Mutating an antibody Fv against 4a-hydroxytetrahydrobiopterin dehydratase

The target was bacterial 4a-hydroxytetrahydrobiopterin dehydratase: MIMSAEEIQNELKNLPNWDNNEDRAIVREYKFSNYLDGIEFVKEVAAHAENVQHHPKITIDHTQVTISFTTVDQGGVTEKDFNAAKEVERLAEDVQ

The starting Fv, numbered sequentially along each chain, was: VH: QITLKESGPTLVKPTQTLTLTCTVSGFLVSERYLHWIRQPPGKALEWLGVIKHYDNKDYNAAFMSRLTITKDNSKNQVVLTMNNMDPVDTATYYCARLRKKQSPATYWGQGTLVTVSS VL: DIQMTQSPSSLSASVGDRVTITCKASQDIDERLAWYQQKPGKAPKLLIYDASSRKTGVPDRFSGSGYGTDFTFTISSLQPEDIATYFCQQNLLRPWTFGQGTKLEIK

All structures and changes in binding described here were predicted, and none was measured.

The first mutant combined L:L93I and L:R94E (H: and L: mark the antibody's heavy and light chains; target residues have no prefix). L:Leu93 had only grazed Asn34, while L:Arg94 had formed a salt bridge with Glu40. Predicted affinity decreased sharply. The mutant could not be placed reliably on the target, plausibly because the charge reversal set one carboxylate against another.

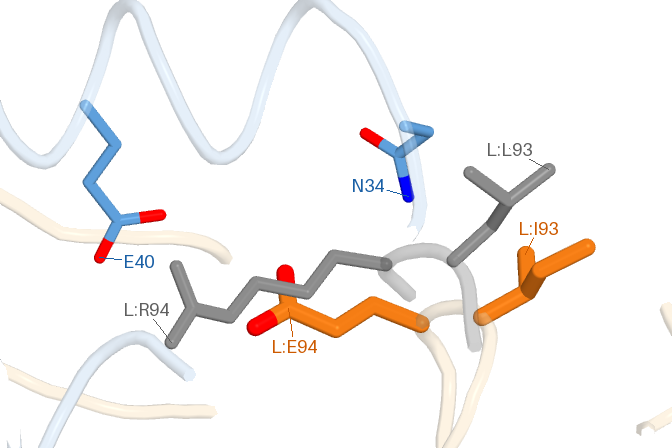
L:R94E and L:L93I near Asn34 and Glu40, with old side chains gray, new ones orange and target residues blue. The close-ups each come from a single predicted structure, whose polar contacts are dashed; only those that persist from model to model count as bonds in the text.

Next came H:R32Q with L:R32L. H:Arg32 had paired with Glu93 and Asp94, and L:Arg32 had hydrogen-bonded to Ser33. This mutant ranked far below the start. No dependable binding mode emerged, and losing positive charge beside an acidic helix was a likely contributor.

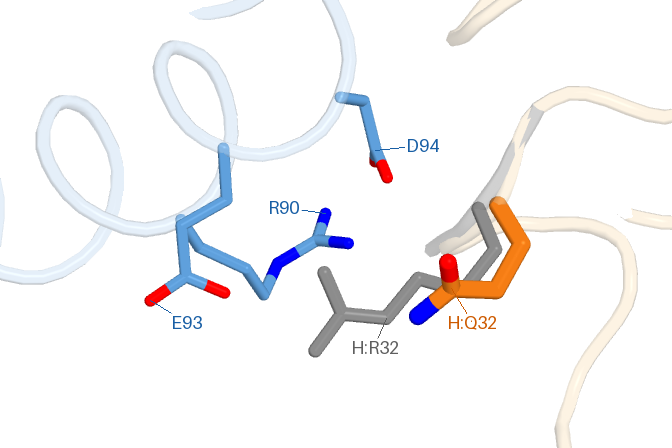
H:R32Q beside Arg90, Glu93 and Asp94.

H:H53R was paired with L:R94T. The histidine had hydrogen-bonded to Glu44 and Asp94 and rested against Leu91, and the arginine had bridged to Glu40. The modelled interaction got much weaker. The geometry was uncertain, so crowding from the long H:Arg53 and the missing charge near Glu40 both remained possible causes.

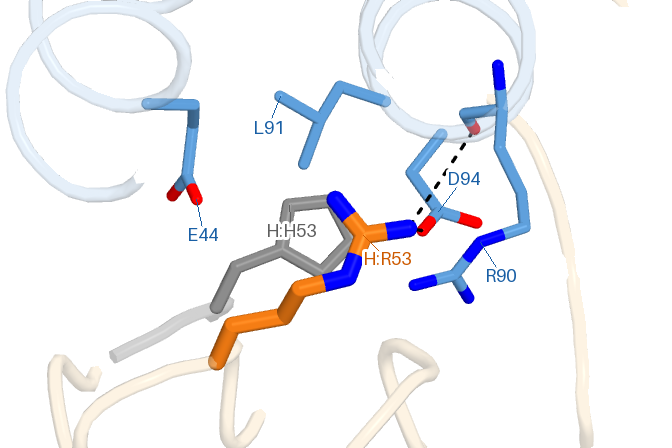
H:H53R among Glu44, Arg90, Leu91 and Asp94.

H:H53P replaced the same histidine, alongside L:D30K at a position with no consistent contact. Predicted affinity increased, and this became the running best. Proline kept the Leu91 contact without the hydrogen bonds, L:Lys30 hydrogen-bonded to the Ser33 backbone, and H:Glu31 traded a backbone hydrogen bond to Arg90 for a salt bridge. Proline may have stiffened CDR-H2, or swapping an acid for a base may have suited this acidic site. Both mutations were carried forward.

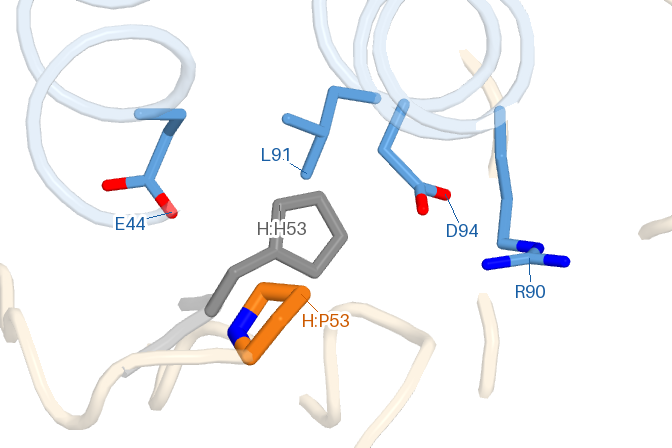
H:H53P among Glu44, Arg90, Leu91 and Asp94.

On that background, H:P53L and L:L92Y changed the proline lying against Leu91 and a leucine whose backbone hydrogen-bonded to Asn34. The pair ranked lower. Both contacts survived, and the new residues added others with Glu44 and Ser33, but H:Tyr54 lost a hydrogen bond to Glu87 and H:Asn56 lost contact with Lys43. A shift in CDR-H2 may have outweighed the gains.

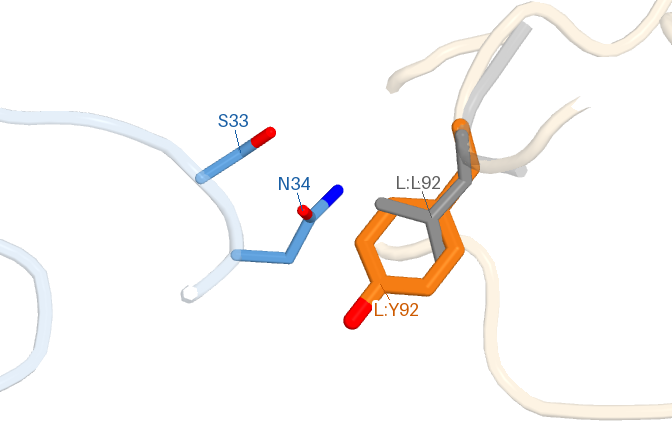
L:L92Y next to Ser33 and Asn34.

H:K52R and H:K101S altered a lysine that bridged to Glu40 and lay against Glu44, and another that leaned on Gln96. Predicted affinity decreased. H:Arg52 kept the salt bridge, but serine hardly reached Gln96, and H:Tyr54 came away from Asn51. Either the bulkier arginine or the shorter serine could have been responsible.

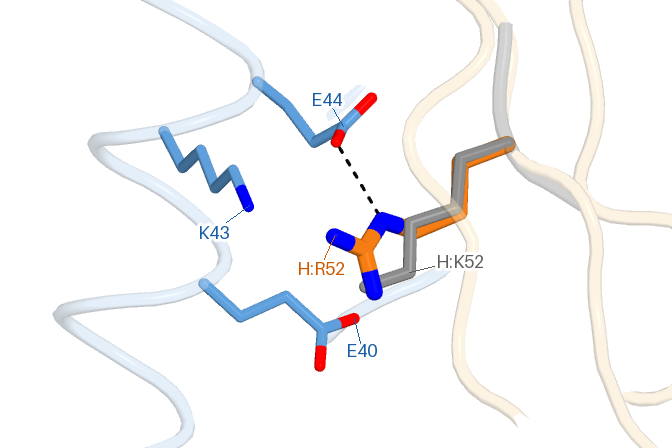
H:K52R facing Glu40, Lys43 and Glu44.

The next mutant carried H:Y33V and H:Y54V. H:Tyr33 had hydrogen-bonded to Glu40 and touched Asp94, while H:Tyr54 had covered Ala47, His48, Asn51 and Leu91 and hydrogen-bonded to Glu87. It ranked far below the running best and gave no trustworthy complex. Valine probably lacked the reach and polar tip these sites called for.

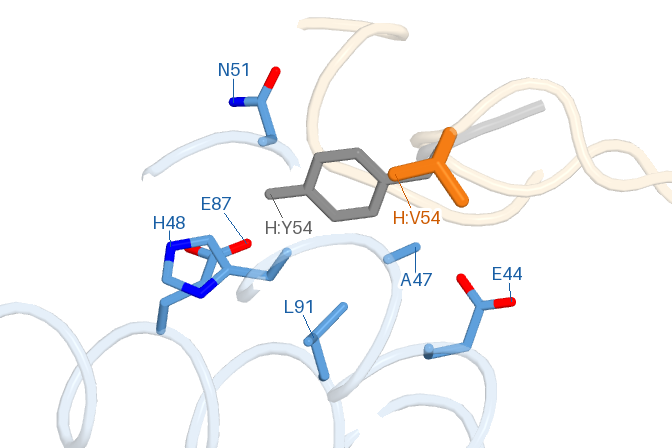
H:Y54V laid onto the earlier design's pose, near Ala47, His48, Asn51, Glu87 and Leu91.

H:R32A came with L:L93T. The arginine had lain along Arg90 while bridging to Glu93 and Asp94; the leucine had merely brushed Asn34. There was a large decrease in predicted affinity. Alanine scarcely reached Asp94, threonine made no lasting contact, and a new bridge from H:Arg97 to Asp94 did not compensate. The lost H:Arg32 salt bridges were the likelier cause, consistent with the H:R32Q mutant.

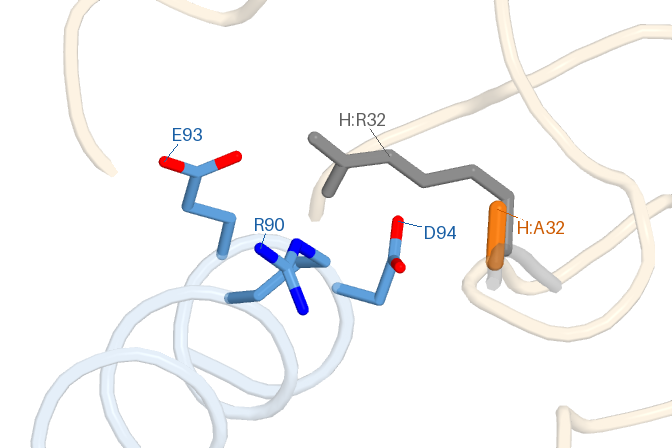
H:R32A beside Arg90, Glu93 and Asp94.

H:Y33N and H:Y54Q put amides in place of the tyrosines at Glu40 and the Ala47 patch. The modelled interaction became far weaker, and the Fv found no reliable placement. Amides can hydrogen-bond, so this suggested that polarity could not replace the size of at least one ring.

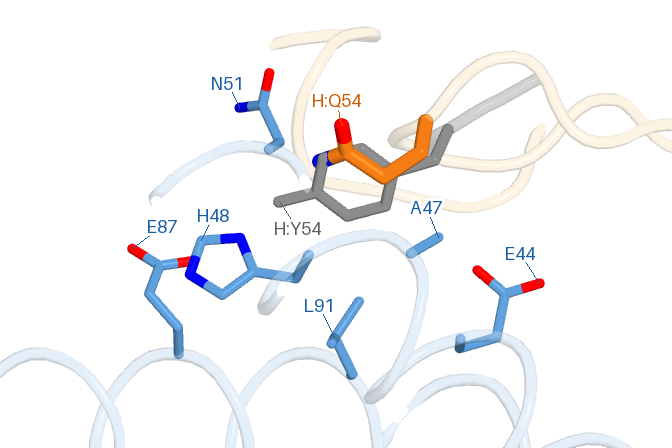
H:Y54Q near Ala47, His48, Asn51, Glu87 and Leu91.

H:Y54F and L:R94K removed the hydroxyl directed at Glu87 and shortened the cation paired with Glu40. The mutant ranked far lower. Phenylalanine now lay on Leu36, Ile39 and Glu40, and lysine hydrogen-bonded to the Gln96 backbone, indicating a different binding orientation. The hydroxyl, the guanidinium or both may have helped fix the earlier one.

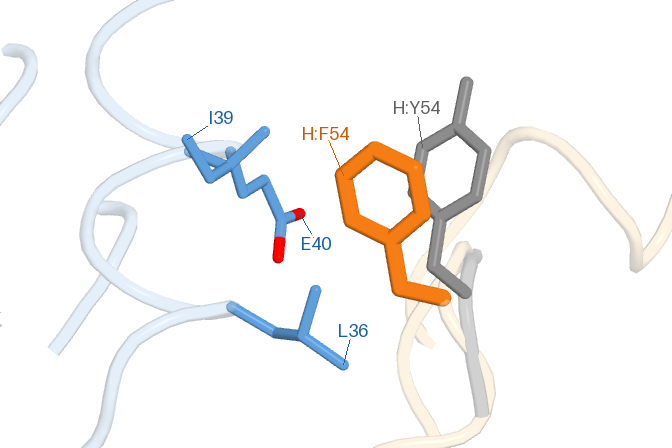
H:Y54F near Leu36, Ile39 and Glu40, with the old binder laid onto the new pose.

H:Y54T and L:L93H changed the tyrosine spanning the Ala47 patch and the leucine skimming Asn34. Predicted affinity decreased greatly. Threonine hydrogen-bonded to Glu44 and touched Ala47 but missed His48, Asn51, Glu87 and Leu91, while histidine stayed as marginal as leucine had been. The uncovered patch seemed the likelier explanation.

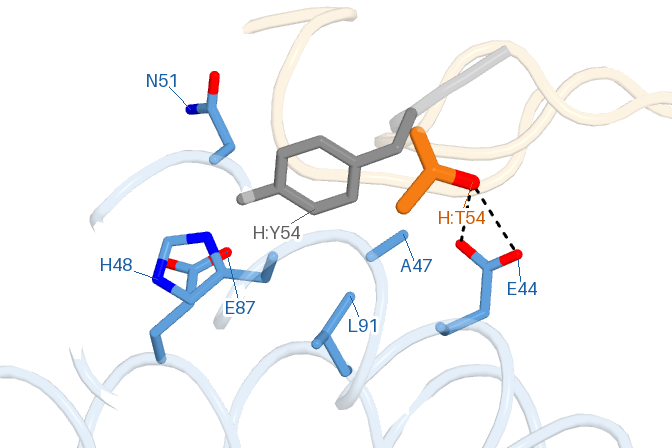
H:Y54T near Glu44, Ala47, His48, Asn51, Glu87 and Leu91.

H:N56D was combined with L:R32K. The asparagine had touched Lys43 and hydrogen-bonded to Glu44, whereas the arginine by now only grazed Ser33 and Gln96. The modelled interaction got weaker. L:Lys32 stayed peripheral, and aspartate gained a salt bridge to Lys43 but sat close to Glu44. That repulsion may have displaced CDR-H2, since H:Pro53 left Leu91 and H:Tyr54 lost its bond to Glu87.

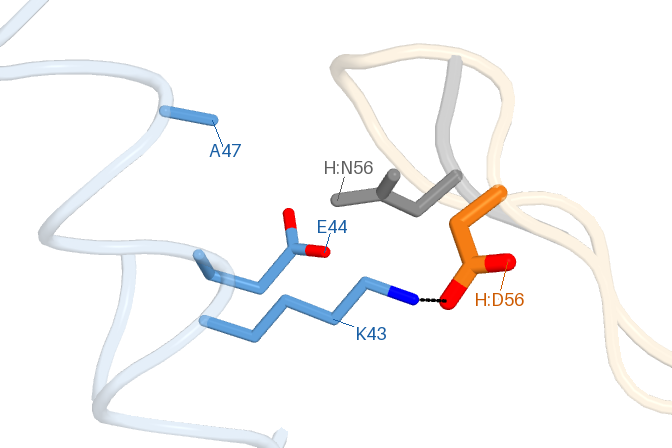
H:N56D beside Lys43, Glu44 and Ala47.

H:E31D and H:L98N shortened the glutamate paired with Arg90 and replaced a leucine at the fringe of Asp94. The result ranked far lower, with no well-defined complex to explain why. Aspartate may have fallen short of Arg90, or the leucine may have supported the shape of CDR-H3.

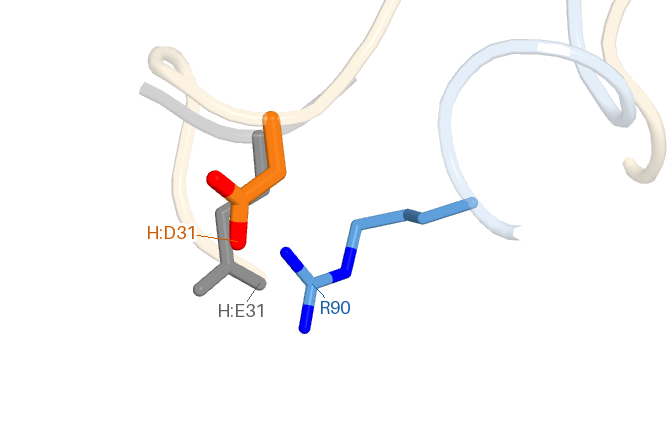
H:E31D laid onto the earlier design's pose, next to Arg90.

H:Y54H and H:N56W changed the tyrosine on the Ala47 patch and the asparagine by Lys43 and Glu44. A decrease in predicted affinity followed. Histidine kept Ala47 and His48 and hydrogen-bonded to Glu44, but lost Asn51, Glu87 and Leu91; tryptophan contacted only Lys43. The drop was milder than in the other H:Tyr54 mutants, perhaps because a polar ring partly imitated tyrosine.

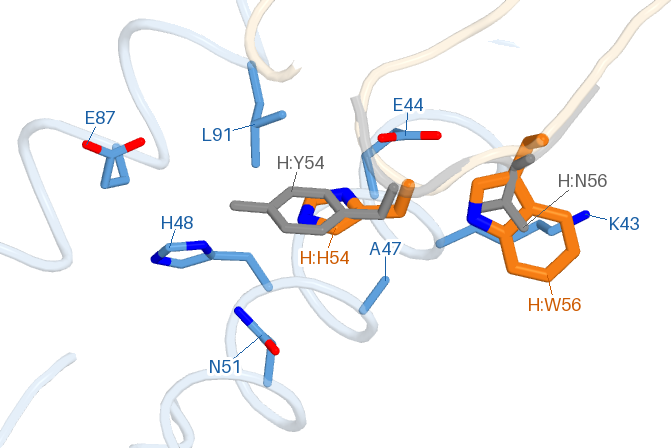
H:Y54H and H:N56W near Lys43, Glu44, Ala47, His48, Asn51, Glu87 and Leu91.

H:E31W and H:K52Y placed aromatics where charged side chains had paired with Arg90 and Glu40, respectively. The modelled interaction weakened greatly, and no clear docking emerged. Neither ring could form a salt bridge, and their bulk may have added to the cost.

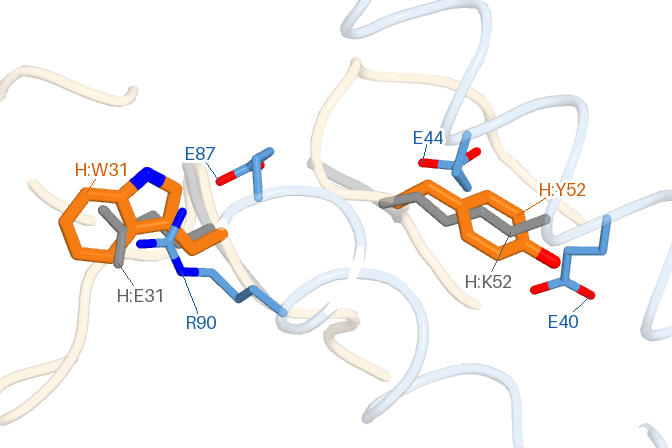
H:E31W and H:K52Y laid onto the earlier design's pose, near Glu40, Glu44, Glu87 and Arg90.

H:N56F and L:R32M replaced the asparagine bonded to Glu44 and the arginine loosely adjoining Ser33 and Gln96. Predicted affinity was essentially unchanged, so the running best stayed. Phenylalanine spread over Lys43, Glu44 and Ala47, and methionine just brushed Ser33. The added packing, with a new bond from H:Tyr33 to Glu44, may have offset the hydrogen bonds lost at H:56 and H:Tyr54.

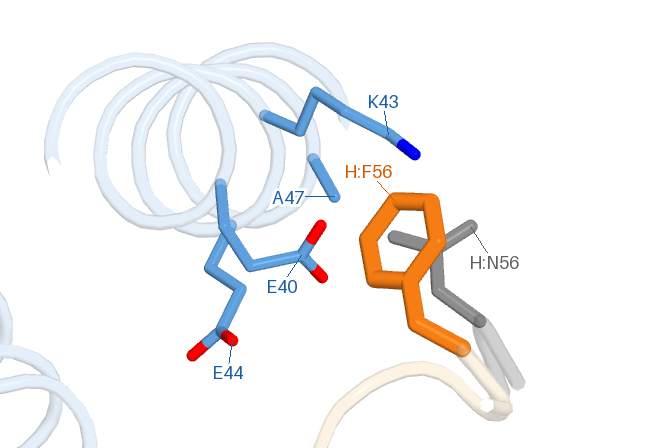
H:N56F beside Glu40, Lys43, Glu44 and Ala47.

H:P104K was tried with L:R32K. The CDR-H3 proline had made no consistent target contact, and the arginine only slight ones with Ser33 and Gln96. This mutant ranked higher and became the running best. The contacts did not explain it: H:Lys104 stayed off the target, L:Lys32 only grazed Ser33, and H:Lys52 regained packing against Glu40 while H:Arg99 lost contacts with Glu93. Extra positive charge or an altered loop shape may have helped.

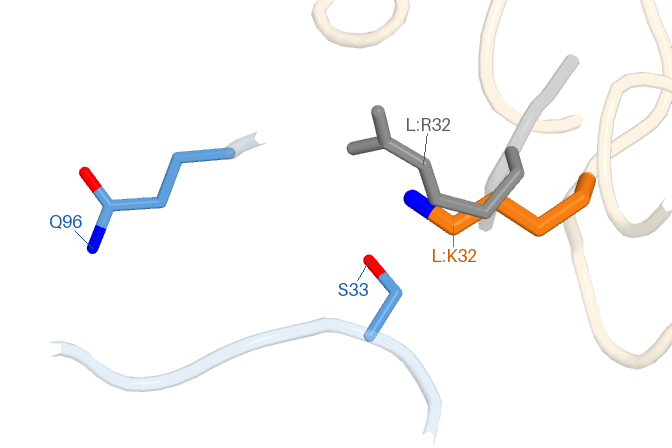
L:R32K near Ser33 and Gln96.

The overall best carried H:H53P, H:P104K, L:D30K and L:R32K. It ranked far higher than the start and had a confidently predicted interface: VH: QITLKESGPTLVKPTQTLTLTCTVSGFLVSERYLHWIRQPPGKALEWLGVIKPYDNKDYNAAFMSRLTITKDNSKNQVVLTMNNMDPVDTATYYCARLRKKQSKATYWGQGTLVTVSS VL: DIQMTQSPSSLSASVGDRVTITCKASQDIKEKLAWYQQKPGKAPKLLIYDASSRKTGVPDRFSGSGYGTDFTFTISSLQPEDIATYFCQQNLLRPWTFGQGTKLEIK

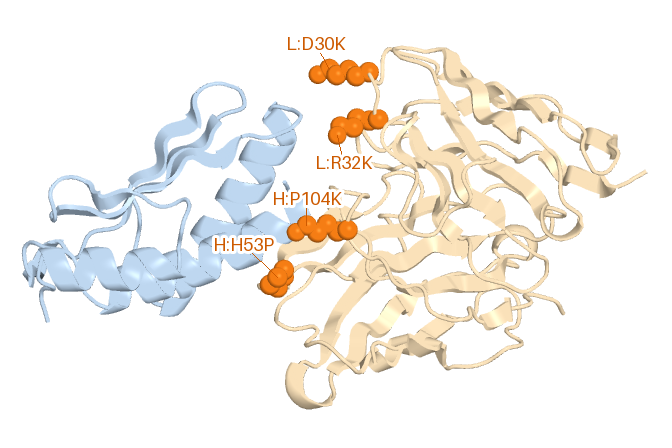
The whole final complex, with the target pale blue, the binder pale orange and side chains that differ from the start as orange spheres.

The predictions favored positive side chains facing this largely acidic surface: H:Lys52 and L:Arg94 at Glu40, H:Arg32 at Glu93, H:Arg97 and H:Arg99 at Asp94, and H:Lys100 at Asp37. They also favored keeping H:Glu31 against Arg90, H:Tyr33 between Glu40 and Asp94, and H:Tyr54 across Ala47, His48, Asn51 and Leu91, within hydrogen-bonding reach of Glu87. Proline suited H:53 beside Leu91, and H:56 accepted neutral asparagine or phenylalanine.

The changes to avoid were placing acids beside Glu40 or Glu44, removing salt-bridging side chains, and replacing those tyrosines. Even conservative swaps at the central positions accompanied lower predicted affinity, while both gains included added positive charge at the periphery. Because the mutations came in pairs, each single-position preference remained an inference.